# Swapping side chains on a minibinder for TsaE

Our target was the bacterial tRNA threonylcarbamoyladenosine biosynthesis protein TsaE.

Target sequence: MTYETCIEIPFLSRCHQSTEGIGILVGSCLLETLAQGNRGSLVVGLIGPLGAGKTVLTCALSVALGVDRASIASPTFVLERNYLGKEPVRHFDLYRIEDPRQLVEMGFEEELDKRGVTVIEWAERSGRFLEMYERIEVHFEVLGEEVRRIVLRDFYQPSIIARCFGVETGVSSH

Starting minibinder: SIKEEIEKLDFDKKTFEQKLRITLFKFLRGEEDEEALKKSLELLEKVKDDPEGKKLKKYIDGVMQ

Folding the sequences together gives this model.
Amino acid sequence: MTYETCIEIPFLSRCHQSTEGIGILVGSCLLETLAQGNRGSLVVGLIGPLGAGKTVLTCALSVALGVDRASIASPTFVLERNYLGKEPVRHFDLYRIEDPRQLVEMGFEEELDKRGVTVIEWAERSGRFLEMYERIEVHFEVLGEEVRRIVLRDFYQPSIIARCFGVETGVSSH
Amino acid sequence: SIKEEIEKLDFDKKTFEQKLRITLFKFLRGEEDEEALKKSLELLEKVKDDPEGKKLKKYIDGVMQ
């Protein structure tokens, strides 16, 4: 089974702080969702070119989940870093993944089932692996030096982003 | 007593946090202006005593500059 239907919410970010703001919003929404107890594992995939702001957004999202900012470091070299906020936070960076089958060999599926939030930079390097999961995707497009188009795609059913932000998406979204 | 008043404010803080998240969302979407966000921050300041409220305010102040 694959999860292909989503709700899209576009943003135009004109500065670093606006990208941080989006990360705060997503992180706050995830924390509230975990606290409700209906879901124990949440997945966020970040998709976009180098320098688009993926790490900026990840840091802000992690801090919103209660991670100490001073403890945050890039996992690019080591593939994965784990933090403890109010819930576990797992930060993956798939930049160096050349073959999605490497994810299966490393037991990535088991990591996505663990309680907490899994945040995946360069999520497009997973191939079709993440399509088997409900997830939030964050798509970055660079439009200028500090200008980004950032689109949240929420593949959760019912949508957690729409509920969190009071966005009406349809009559049957409850 | 003082403890009971704090517990009431903690409950009210969660309601203010939700409102603030929605206001920040609308601001980042271009659907609200900075005045609405500033007003929500002022309301949060009246009821905040915990580190989460301080963290959220800090990030929102950064967004507004």

Every structure and every effect on binding here was predicted by a computer model, and none was measured.

## L28Y and R29M

We begin in the binder's second helix with L28Y and R29M, which together were predicted to impair binding. One swap brought in an aromatic ring, and the other removed a positive charge. The model could not place either this candidate or the starting design reliably on the target, so contacts offered no explanation.

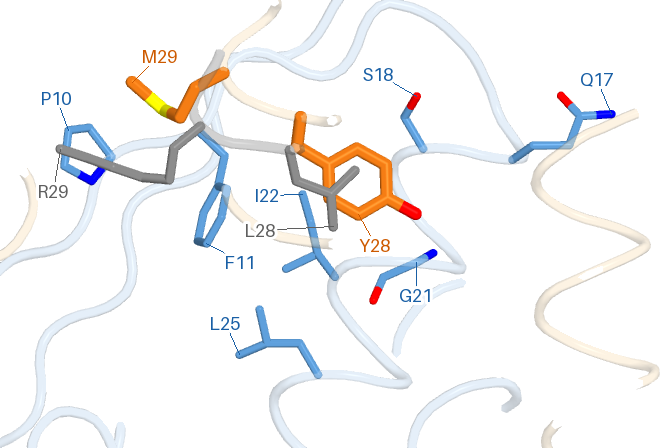
L28Y and R29M near target F11, S18 and I22, with old side chains gray, new ones orange and target residues blue. Each close-up shows one of several predicted models, with close polar atoms joined by dashes; the text counts only contacts that most of the models share.

## R21K and F25H

With R21K and F25H, in the same helix, predicted binding was reduced. Lysine kept the charge but had fewer hydrogen-bond donors, and histidine was a more polar ring than phenylalanine. With the docking still uncertain, neither could be singled out.

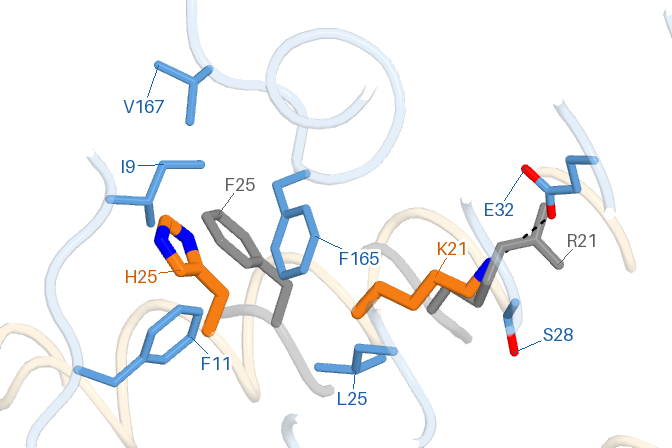
R21K and F25H with target F11, L25, E32 and F165.

## R29E and E35D

The candidate carrying R29E and E35D was less likely to bind, by the model. It reversed a charge in the binder's second helix and shortened an acidic side chain in the third. There was no dependable arrangement from which to read a cause.

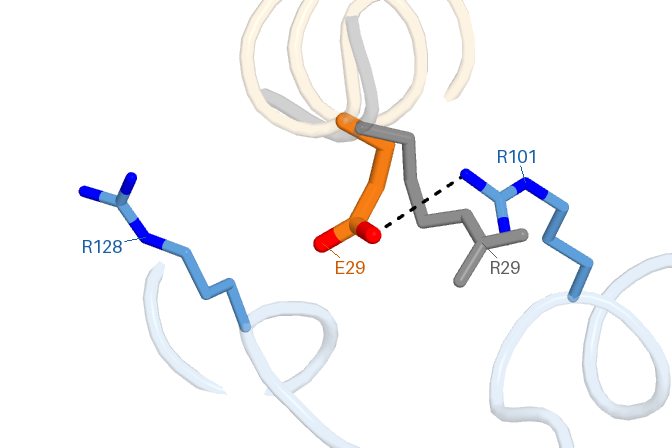
R29E near target R101 and R128, with the old binder overlaid on the new pose.

## Q18M and L24H

Q18M with L24H was computed to be unfavorable. The binder's second helix became greasier at one position and more polar at the other, but its placement on the target stayed unresolved.

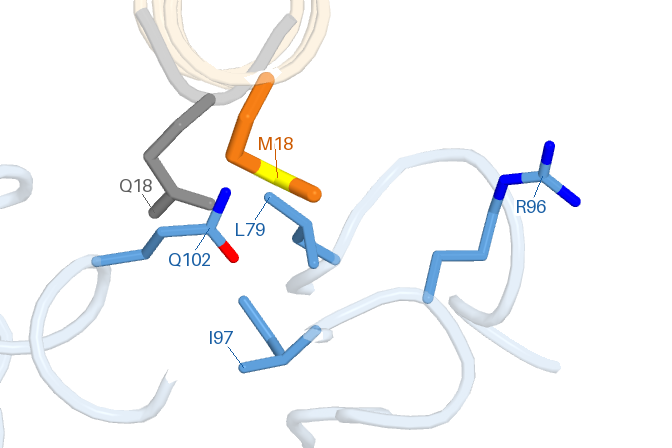
Q18M near target L79, R96, I97 and Q102, with the old binder superimposed on the new pose.

## L24M and Y59F

L24M and Y59F left predicted binding essentially unchanged. These were mild swaps, a more flexible hydrophobic side chain in the binder's second helix and a hydroxyl removed in the fourth. Neither was kept, and an unsettled complex could tell us little about what these positions tolerated.

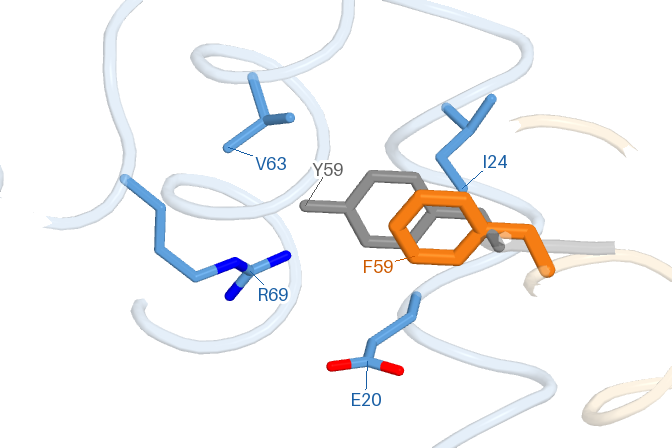
Y59F with target E20, I24, V63 and R69.

## L28Q and R29W

Pairing L28Q with R29W was expected to hurt. A polar amide replaced the binder's leucine, and a bulky ring replaced its arginine. Again there were no trustworthy contacts, and the starting design remained the running best.

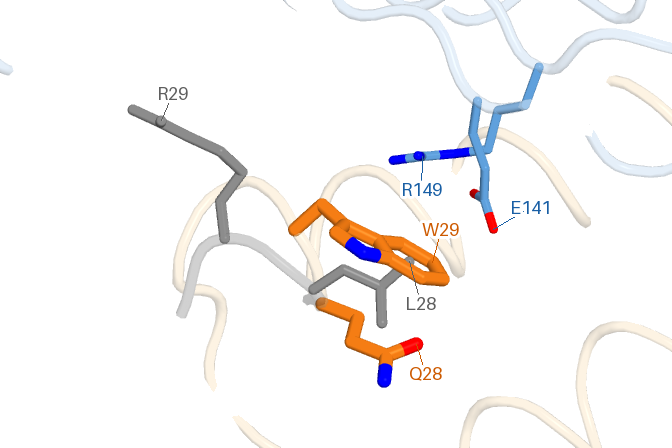
L28Q and R29W near target E141 and R149, with the old binder overlaid on the new pose.

## E17Q and E42K

E17Q and E42K together were predicted to improve binding, and this candidate became the running best. The model now settled on an interface, yet neither new residue, in the binder's second and third helices, held a steady contact with the target. Removing two negative charges and adding a positive one may have helped indirectly, but the contacts did not show how, or which swap mattered.

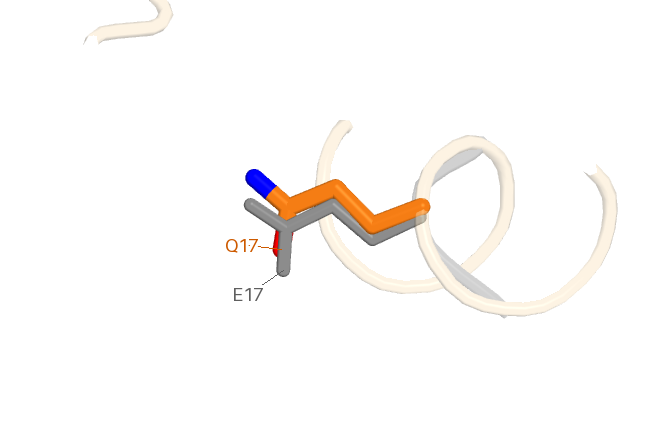
E17Q, with no target residue close enough to draw.

## L28A

L28A, on its own, was computed to be strongly unfavorable. In the running best, the binder's L28 nestled against target F11, S18, G21 and I22. With alanine there, the model lost its confidence in the docking. Because glycine has no side chain, target G21 plausibly left a hollow that leucine could fill and a methyl group could not.

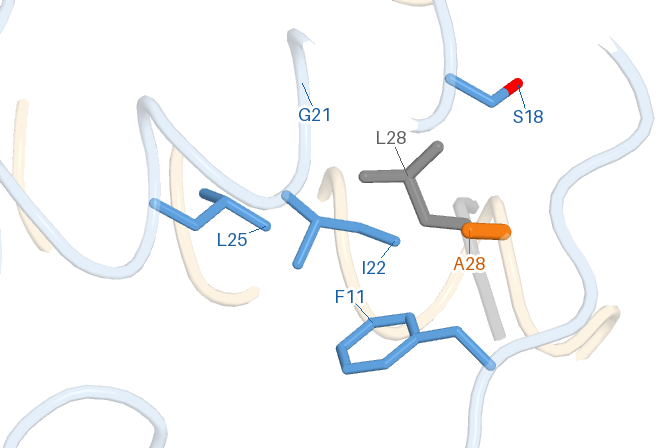
L28A with target F11, S18, G21 and I22, the variant overlaid on the earlier design's pose.

## Q18H and L28H

The candidate with Q18H and L28H was much less likely to bind, by the model, and it had no reliable placement. The binder's Q18 had only grazed target E32, whereas its L28 had occupied the patch we just saw. A flat, polar ring probably suited that patch poorly, although the swap at position 18 may have contributed.

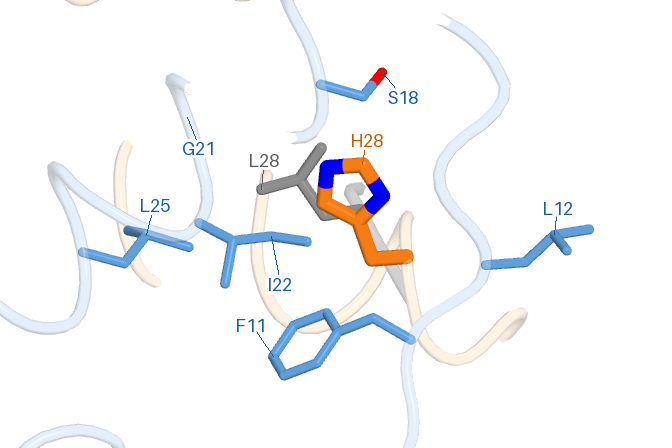
L28H with target F11, S18, G21 and I22.

## F25R and R29Y

With F25R and R29Y, predicted binding was sharply reduced. The binder's F25 had rested on a hydrophobic surface formed by target I9, F11, L25, F165 and V167. Its R29 had lain along target I9 and F11 and hydrogen-bonded to the backbone of P10. The candidate no longer docked convincingly. Burying a charge in that greasy surface was a likely cost, but the two swaps were not separated.

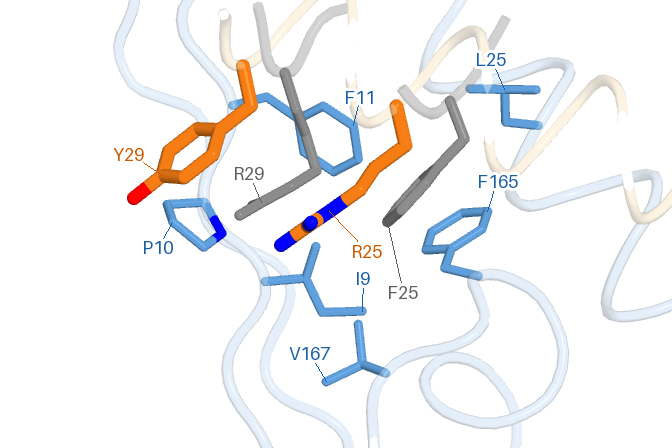
F25R and R29Y with target I9, P10, F11, L25 and F165.

## R29E

R29E alone was predicted to impair binding severely. Where the binder's arginine had touched target I9 and F11 and bonded to the P10 backbone, glutamate left no dependable interface. A carboxylate cannot donate a hydrogen bond to a backbone carbonyl and would tend to repel it, which may explain the loss.

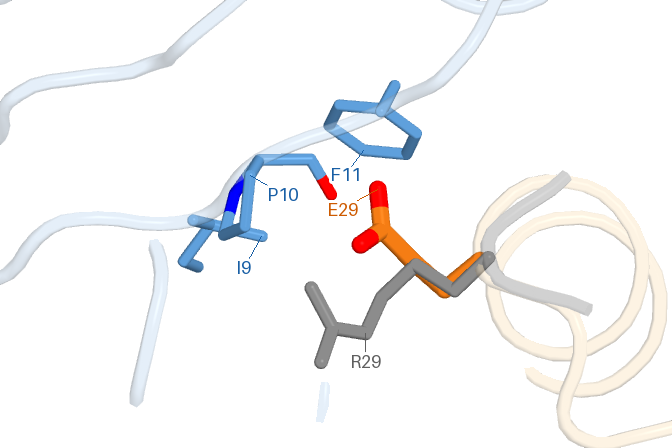
R29E with target I9, P10 and F11, the variant superimposed on the earlier design's pose.

## E5Q and R29Q

E5Q with R29Q was computed to be highly favorable, giving us a new running best. The binder's Q29 gave up arginine's contacts with target I9 and F11 but kept the hydrogen bond to the P10 backbone. That suggested a donor mattered more here than a positive charge. In the first helix, Q5 leaned on target V167, where E5 had made no lasting contact.

The binder also shifted. Its I2 gained target I9 and A162, and its I6 gained F165, while its F25 let go of target L25 and V167. Closer engagement of the first helix may have driven the gain, but neither swap could claim it alone.

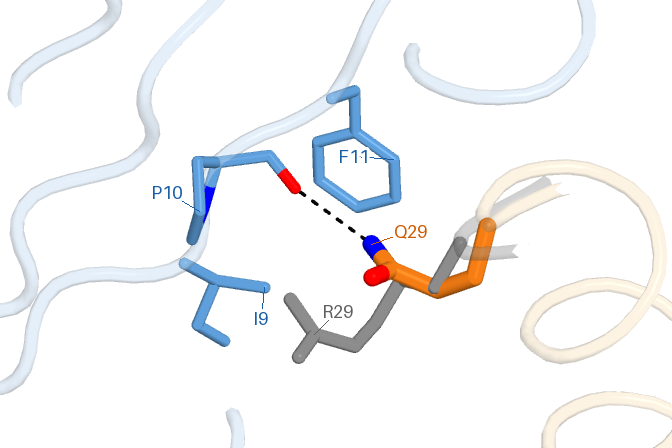
R29Q with target I9, P10 and F11.

## I2V and R21L

I2V and R21L were expected to hurt considerably. Shortened to valine, binder position 2 kept target I9 but traded A162 and V167 for F165. Leucine at binder position 21 still touched target L25, S28 and F165, but lost arginine's salt bridge to E32 and its hydrogen bonds to S28 and the C164 backbone. The binder's Q29 picked up target F11. Losing the polar network seemed the likelier cause, though the valine may have shared in it.

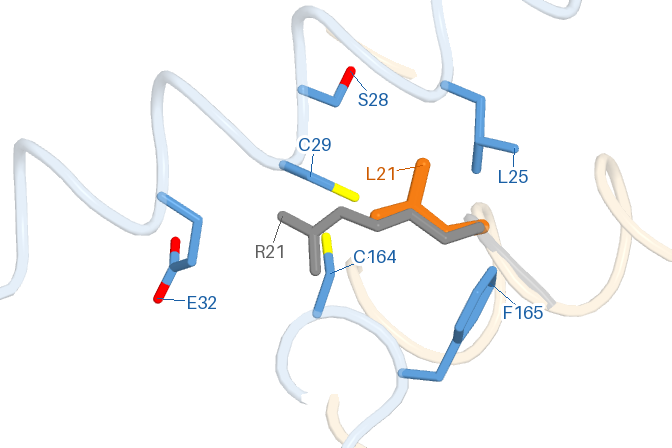
R21L with target L25, S28, E32, C164 and F165.

## I6T and L9A

I6T and L9A made the candidate far less likely to bind, by the model. The binder's I6, in the first helix, had covered target F165, and its L9, in the following loop, had covered V167. Neither replacement held a steady contact, and binder I2 and Q5 also lost contacts.

Binder F25 regained target L25 and V167, and binder Q18 bonded to the target's C164 backbone, but this did not compensate. The region appeared to need substantial hydrophobic side chains.

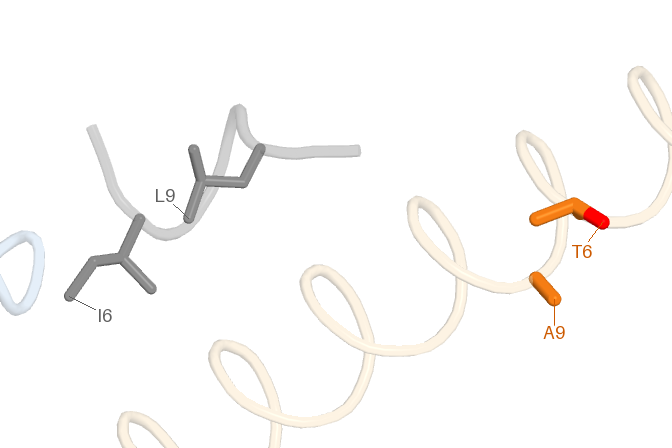
I6T and L9A, with the old binder overlaid on the new pose and no target residue close enough to draw.

## E31Q

E31Q was predicted to impair binding greatly. Neither side chain at this position in the binder's second helix touched the target consistently, so local contacts did not explain the result. The binder shifted, however, with I2 losing target I9 and A162 and Q5 losing V167. Binder Q18 and F25 made the same gains as in the previous candidate. The negative charge may have favored the earlier placement indirectly.

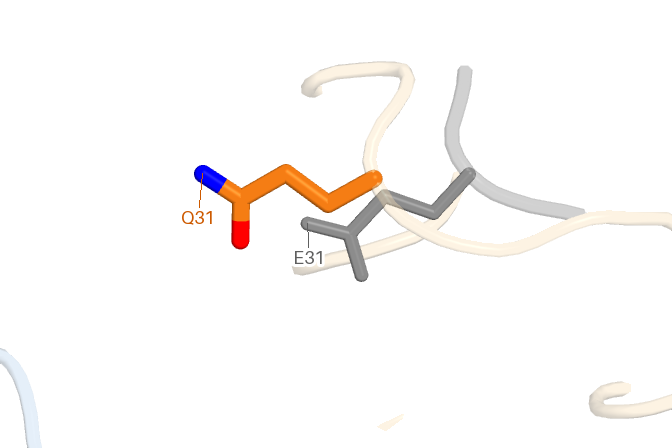
E31Q, with no target residue near enough to show.

## K26L

With K26L, predicted binding was improved, and the candidate became the running best. Neither lysine nor leucine at this second-helix position kept contact with the target, so the effect was presumably indirect.

Elsewhere, binder I2 gained target I7, binder L9 gained F165, and binder F25 recovered target L25. In exchange, binder E52 lost a salt bridge to target K86, and binder L56 and Y59 lost contact with target S28 and I24, respectively. Better packing on the hydrophobic surface may have outweighed those losses.

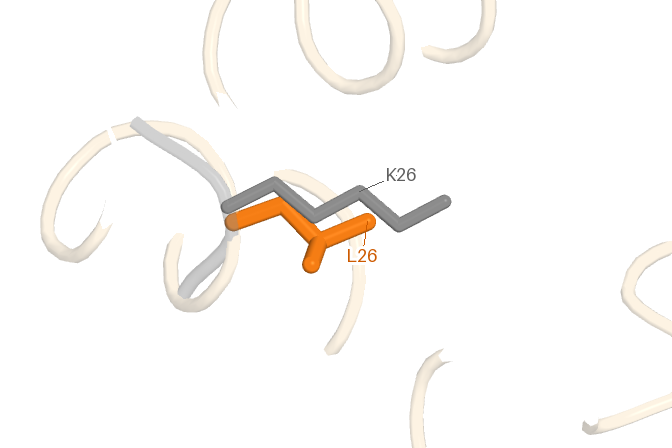
K26L, with no target residue close enough to draw.

## E32N

After E32N, predicted binding was about the same, and the swap was not kept. The binder's E32, in the second helix, had touched target L12 and formed a salt bridge with R149. Asparagine kept only the L12 contact, which suggested that this salt bridge contributed little.

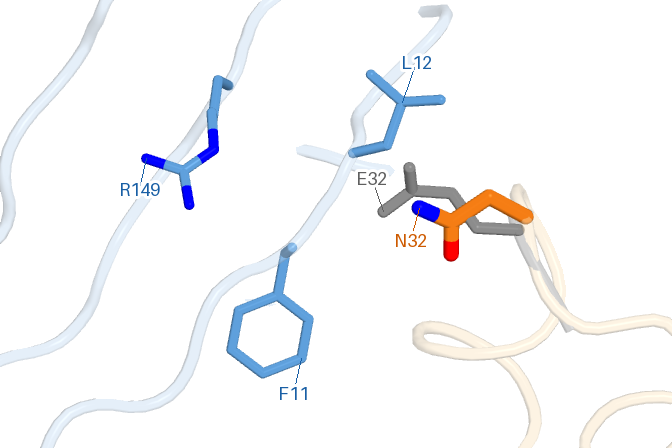
E32N with target F11, L12 and R149.

## The resulting design

The best design overall was the K26L candidate, which also carried E5Q, E17Q, R29Q and E42K. It had a confidently modelled interface and was far more likely to bind than the starting design, by the model.

Final sequence: SIKEQIEKLDFDKKTFQQKLRITLFLFLQGEEDEEALKKSLKLLEKVKDDPEGKKLKKYIDGVMQ

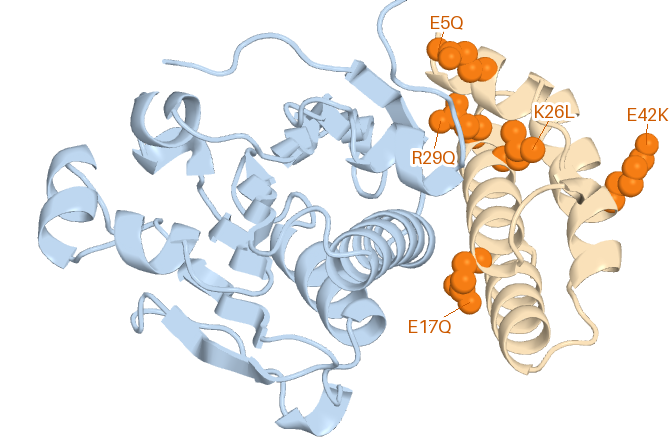
The whole final complex, with the target pale blue, the binder pale orange and side chains that differ from the start as orange spheres.

## What this target wants from a binder

The predictions favored a hydrophobic center, with binder F25 over target I9, F11, L25 and F165, and binder L28 beside target G21 and I22. Binder I2, I6 and L9 extended that cover across target I7, A162, F165 and V167, and binder L24 lay against target I24 and L25. Shrinking L28 was clearly unfavorable in the model, as were the paired swaps that made the others smaller or more polar.

Around that center, they favored well-placed polar groups. Arginine at binder position 21 reached target S28, E32 and the C164 backbone. Glutamine at binder position 29, introduced together with Q5, bonded to the target's P10 backbone, while glutamate there was one to avoid. Glutamate was preferred at binder position 31, where in the final model it formed a salt bridge with target R14 and a hydrogen bond with S18. The charge at binder position 32 looked dispensable.

Finally, the predictions favored Q17 with K42, and L26, although none of these binder residues steadily touched the target. Positions away from the contact surface deserved attention too.